Side-chain swaps in a minibinder for a Bacillus EVE domain protein

Our target is an EVE domain-containing protein from Bacillus, possibly just one domain of it.

The target sequence: MPKAYLVNTNKSQNPLNEAEMLEEQKVAAYYSPWKYLINHIEANDMVFLYSNGNGIIARGIGSGIIEKAGEEDLEHFMPLLQFEKLEEPLPPSGIVQLAQGVTDENYKIKWNQTLIHLQGFIGEEIWRYITKNNL

The starting minibinder: MSEIEKLIKKLIKLLEKIAEENEDFTMGLQNAQQRLRQALKEYRKSGGKTKVTKKEIVSSAKSALDEDDEVAFAKEKFDKVLQ

Predicted structure:
Amino acid sequence: MPKAYLVNTNKSQNPLNEAEMLEEQKVAAYYSPWKYLINHIEANDMVFLYSNGNGIIARGIGSGIIEKAGEEDLEHFMPLLQFEKLEEPLPPSGIVQLAQGVTDENYKIKWNQTLIHLQGFIGEEIWRYITKNNL
Amino acid sequence: MSEIEKLIKKLIKLLEKIAEENEDFTMGLQNAQQRLRQALKEYRKSGGKTKVTKKEIVSSAKSALDEDDEVAFAKEKFDKVLQ
Repeated sequence: MPKAYLVNTNKSQNPLNEAEMLEEQKVAAYYSPWKYLINHIEANDMVFLYSNGNGIIARGIGSGIIEKAGEEDLEHFMPLLQFEKLEEPLPPSGIVQLAQGVTDENYKIKWNQTLIHLQGFIGEEIWRYITKNNL
Repeated sequence: MSEIEKLIKKLIKLLEKIAEENEDFTMGLQNAQQRLRQALKEYRKSGGKTKVTKKEIVSSAKSALDEDDEVAFAKEKFDKVLQ
């Protein structure tokens, strides 16, 4: 089963980086060692772009292709397939409720991490909810 | 290389090491490093003639660490580099 990832765009620090991810339909991380976090994402993994302070703003499927850009390869990124920008963000409370619905009431998400791993069945629940509710 | 530039590079490397050794890729550590990288870029653009002090550069980076209790230990390692 494919894995799932919430990847924090770090909008509060770098709003231009978030805008570029949306425009170029990619997931990215910047500078060593955070840029290497992109290597955890494999082809067919679900990727949710999480905008800190807002929620999930886009989703896609990992292409598995790791690309590099900028001076000294400061950016590592992966193009996302089936990329869709949400019409409304899925807020963090909604994400936690969906995860708890398929795990237990004590499931927690560490929102301060740049890359957050989710088990595939959690990612599928979030994906299905976004699709069903036209987010 | 100036003392300011050497200090900035040393702190950038420290943050990389902390993140790797603890396998803790928080945005607090990332933001602190990015502030240091910006300071280095500006110092180089000025031709090394900036009036920004070592204390101001360190304080800016440490403020990013203050936003996350889980990385408070990194401030002590910053202080050791400054000794």

The site on the target includes helical residues P33, W34 and L37, neighbouring Y30, Y31 and S32, and two largely polar stretches, N8 to N14 and K110 to T114. The binder meets it with its first two helices, the loop between them and a later loop. Every structure and outcome here is a computer prediction, and no binding was measured.

1. We begin with M27L, in the binder's second helix. The methionine rests against target N8, N10 and N112. Set against the starting design, this variant is predicted to bind equally well. Leucine trades side-chain contact with N112 for T114 and keeps the backbone hydrogen bond to N112, so a similar nonpolar group seems to suffice. The start remains the current lead.

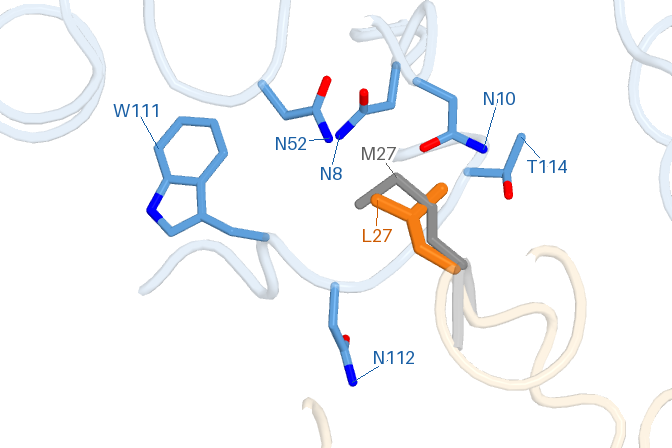
M27L near target N8, N10, N112 and T114, with the old side chain gray, the new one orange and target residues blue. In every panel, a dashed line is a polar contact in that particular model; the description keeps to bonds found in a majority of the models.

2. Next is E16D, in the first helix, where glutamate hydrogen-bonds to target S32 and lies against S32 and P33. With this swap, the binder's hold is expected to loosen. Aspartate keeps the bond but loses the close fit against S32, probably because it is one carbon shorter. We keep glutamate.

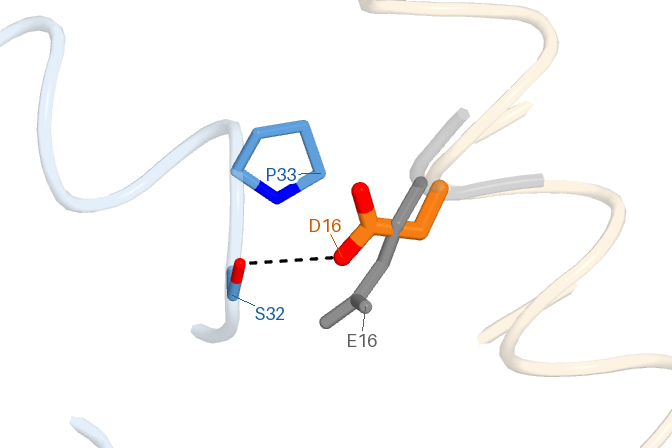
E16D beside target S32 and P33.

3. R37H replaces a second-helix arginine that leans on target Y31. The prediction here is a gain in affinity. Histidine touches the same tyrosine, and a compact ring may suit that aromatic surface better than a long, charged chain. This becomes the current lead.

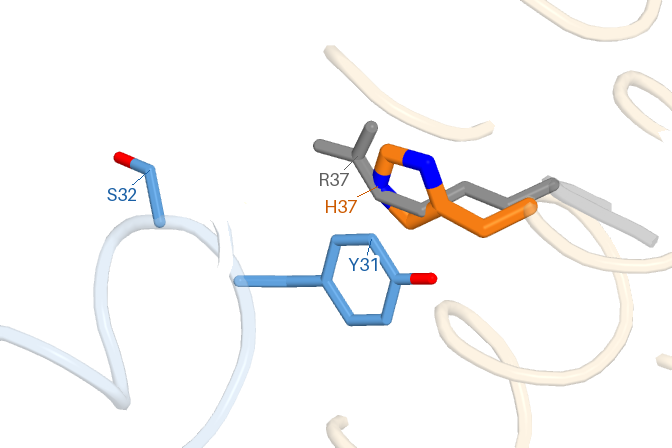
R37H beside target Y31 and S32.

4. E20I changes a first-helix glutamate that touches target P33. This design is expected to bind more tightly than the current lead. Isoleucine has the same partner, but proline's hydrocarbon ring likely prefers a nonpolar neighbour to a charge. We carry E20I forward along with R37H.

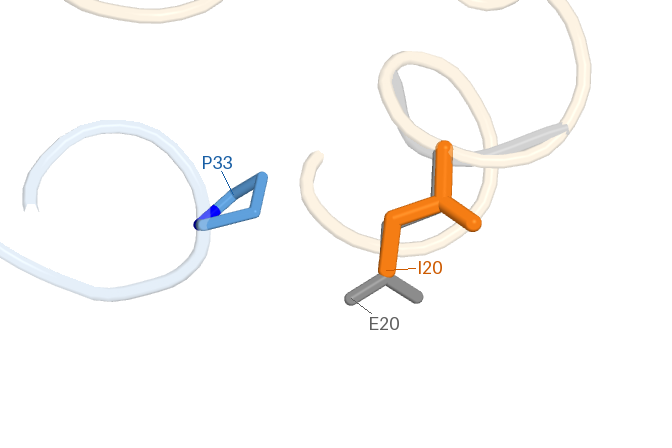
E20I beside target P33.

5. Now take M27L+V71A. The methionine touches target N8, N10 and N112, while the loop valine has no lasting target contact. Against the current lead, the pair is modelled as an equivalent binder. Leucine meets target N8, N112, Q113 and T114, alanine stays clear, and binder T26 loses its backbone bond to target W34. These shifts appear to matter little overall, and neither swap is kept.

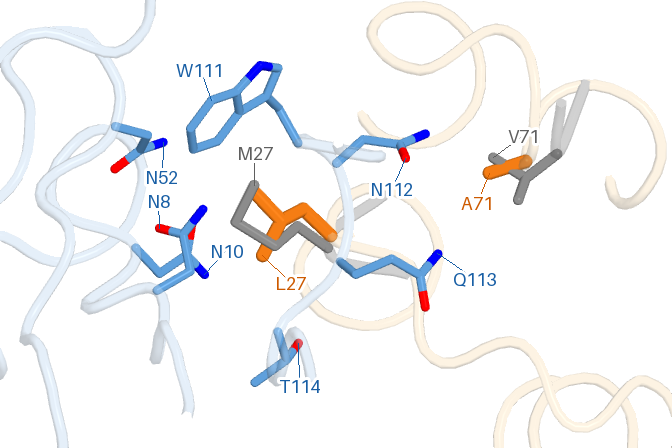
M27L+V71A, with target N8, N10 and N112 to T114 among the residues drawn.

6. Here is M27L alone on the current lead, again replacing the methionine beside target N8, N10 and N112. The binder's grip is predicted to stay about the same. Leucine keeps those partners and adds T114, apparently to no advantage. Methionine stays.

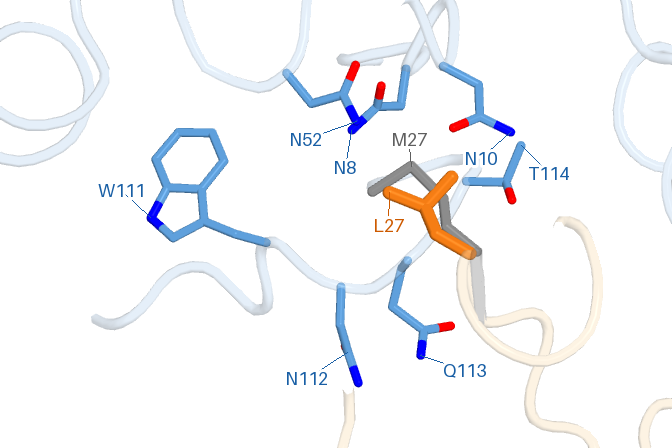
M27L near target N8, N10, N112 and T114.

7. S59E alters a third-helix serine that makes no consistent contact with the target. The computed affinity is essentially unchanged. Glutamate makes none either, so the added charge presumably sits too far away to matter. We leave it behind.

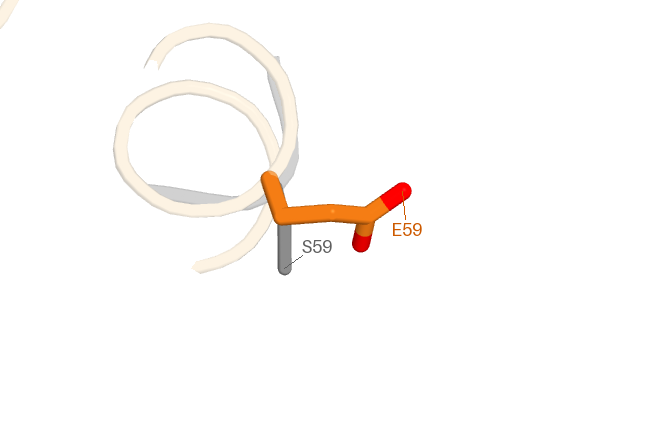
S59E, with no target residue near enough to draw.

8. L29H swaps a second-helix leucine that lies against target W34. Predicted binding is far looser than for the current lead. Histidine still touches W34, but amid other shifts, binder R35 loses its hydrogen bond to target Q13, and D68 and E70 lose theirs to target N112. A polar ring probably fits this hydrophobic spot poorly and unsettles the wider interface. Leucine stays.

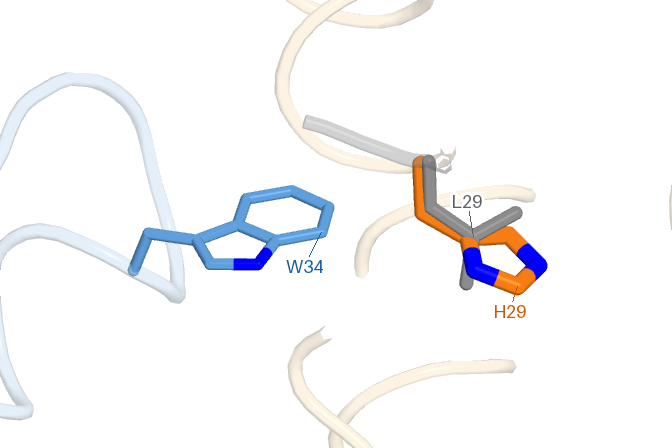
L29H beside target W34.

9. In Q33L+H37R, the glutamine bonds to the backbone of target S32 and touches W34, while the histidine rests on target Y31. This variant is computed to be a much weaker binder than the current lead. Leucine keeps only W34, and arginine leaves Y31 to bond with the S32 backbone. Binder E16 and Q30 lose their bonds to target S32 and T114, respectively. Undoing R37H plausibly contributes, but we cannot divide the blame. Both swaps are dropped.

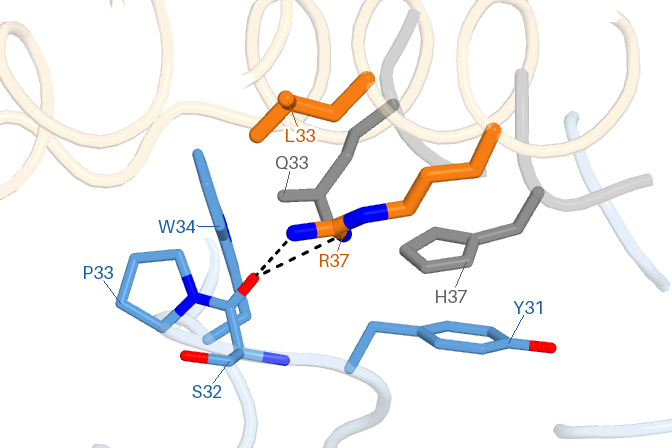
Q33L+H37R near target Y31, S32, P33 and W34.

10. Q33N shortens that same glutamine, the partner of target S32 and W34. With asparagine there, the modelled hold slackens sharply. It still touches W34 but misses the S32 backbone, and binder E16 loses its S32 bond too. The likely trouble is a polar group that gives up its bond and offers nothing in return. The current lead stands.

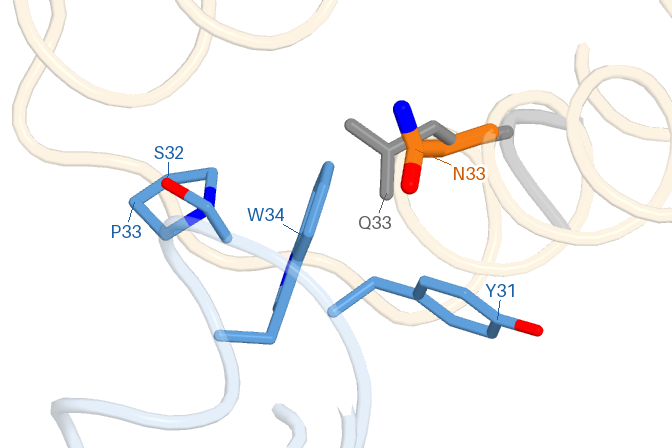
Q33N near target Y31, S32, P33 and W34.

11. E16K+R35Y replaces the glutamate that bonds to target S32 and touches P33, plus a second-helix arginine bonded to target Q13. The forecast is a loss of affinity. Lysine still lies against S32 and P33 without the bond, and tyrosine has no stable partner. A new salt bridge from binder K41 to target E71 apparently does not compensate. Either swap could be responsible, and neither is kept.

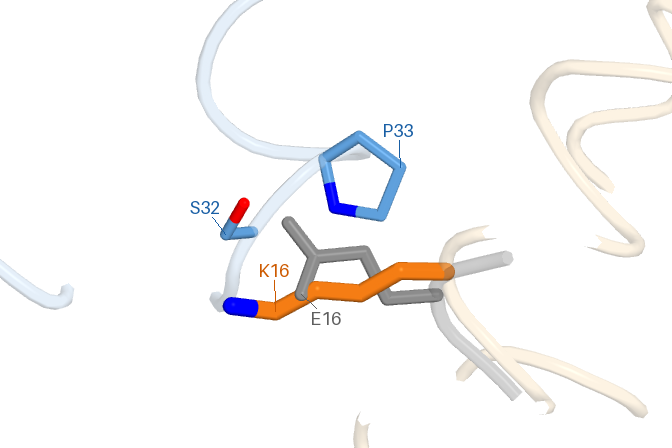
E16K beside target S32 and P33.

12. Consider F25G+M27W. The loop phenylalanine covers target P33, W34 and L37, and the methionine meets target N8, N10 and N112. We expect much looser binding than the current lead gives. Backbone bonds to target T114 and N112 survive, but glycine leaves the hydrophobic patch, and tryptophan touches only N112. Losing the phenylalanine ring is a plausible cause, though tryptophan's bulk may also hurt. We discard both.

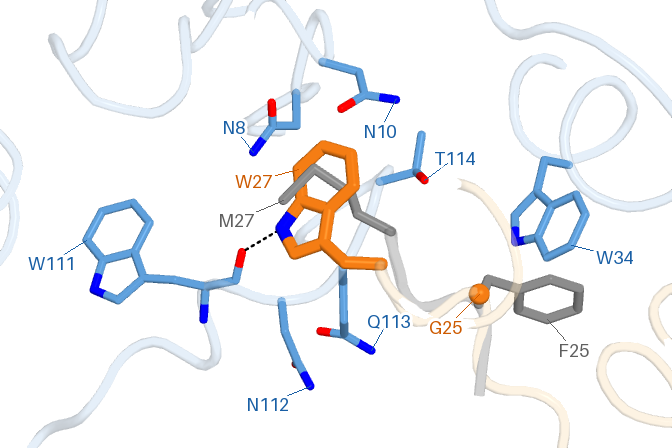
F25G+M27W near target N8, N10, W34 and N112 to T114.

13. A19Y changes a first-helix alanine that sits against target W34. Next to the current lead, this variant is predicted to bind far more weakly. The modelled placement is too uncertain to read contacts from, though tyrosine may simply be too large for the space. Alanine stays.

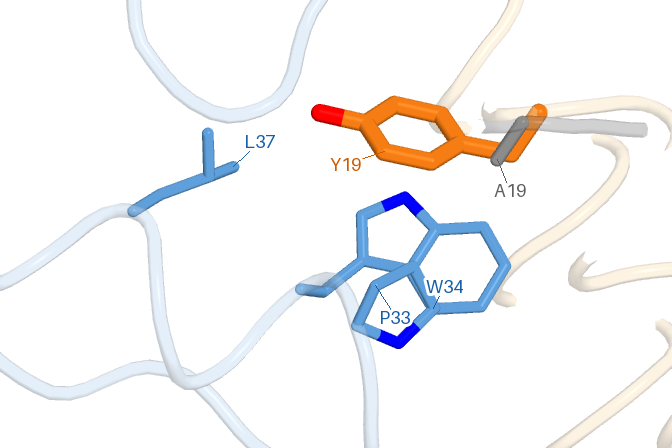
A19Y near target P33, W34 and L37.

14. In D24M+Q33V, the loop aspartate forms a salt bridge with target K110 and a hydrogen bond with Q113, and the glutamine engages target S32 and W34. With both swaps present, the hold is predicted to tighten. Methionine has no persistent partner, while valine touches target Y31 as well as W34. Several hydrogen bonds disappear, including those from binder residues 16 and 33 to target S32, so these are evidently dispensable here. Valine's nonpolar fit against the aromatic rings may compensate, but neither swap is tested alone. The pair joins the current lead.

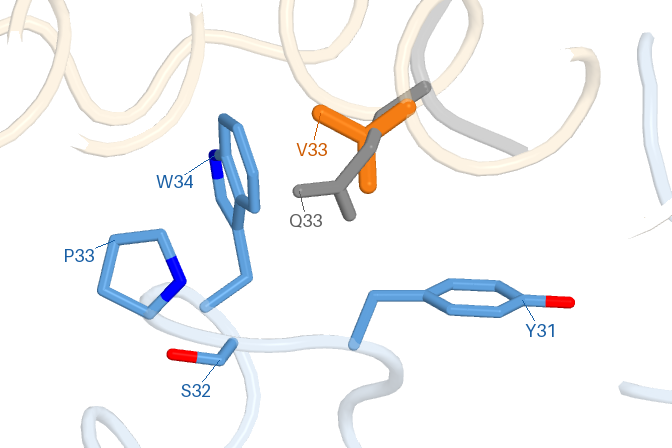
Q33V near target Y31, S32, P33 and W34.

15. A19E replaces the alanine, which now touches both target P33 and W34. The calculation points to a large loss of affinity. Glutamate keeps those partners, but binder E16 loses contact with P33. As with tyrosine, a larger side chain probably crowds the spot, this time also bringing charge to a nonpolar surface. We keep alanine.

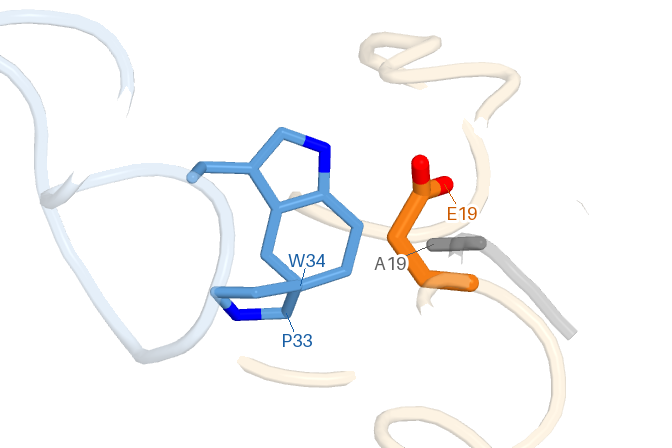
A19E beside target P33 and W34.

16. We try M27L on the updated lead, whose methionine still meets target N8, N10 and N112. Its predicted binding is about indistinguishable from the current lead's. Leucine touches N8, N10 and T114 and preserves the backbone bond to N112, again suggesting that either side chain serves. Methionine remains.

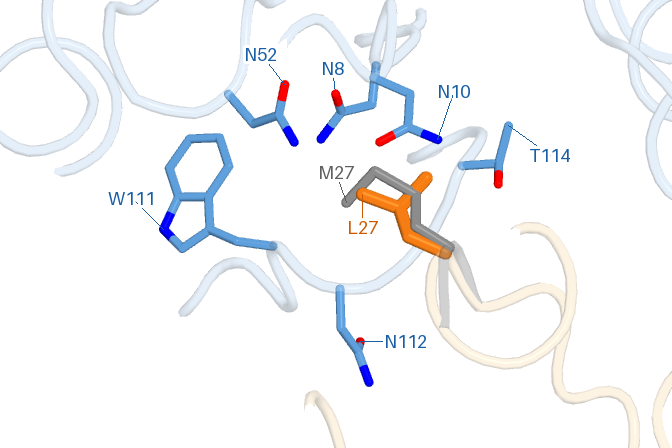
M27L near target N8, N10, N112 and T114.

The best design overall is E20I+D24M+Q33V+R37H. It has a confidently modelled interface and is predicted to bind far better than the start.

Its sequence: MSEIEKLIKKLIKLLEKIAIENEMFTMGLQNAVQRLHQALKEYRKSGGKTKVTKKEIVSSAKSALDEDDEVAFAKEKFDKVLQ

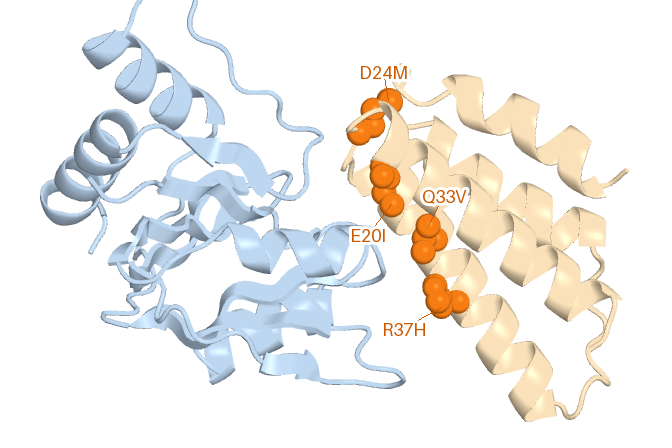
The whole final complex, with the target pale blue, the binder pale orange and the changed side chains as orange spheres.

So what does this target want? The predictions favor close, nonpolar cover for its P33, W34 and L37. On the binder, that means a small alanine at 19, isoleucine at 20, leucine at 29 and, on less direct evidence, phenylalanine at 25. Beside target Y31, they favor histidine over arginine at 37, and valine at 33 when accompanied by D24M. Position 27 takes methionine or leucine, and 16 does better with glutamate than aspartate.

The modelled interface also retains a polar network: backbone bonds from binder F25 and M27 to target T114 and N112, bonds from binder Q30, N31 and Q34 to target T114, N10 and N14, and binder D68 and E70 engaging target N112 and K110. Those last five positions are never varied, so their importance is untested.

The predictions argue against bulk or charge at binder position 19, histidine at 29 and asparagine at 33, and against the pairs F25G+M27W, Q33L+H37R and E16K+R35Y.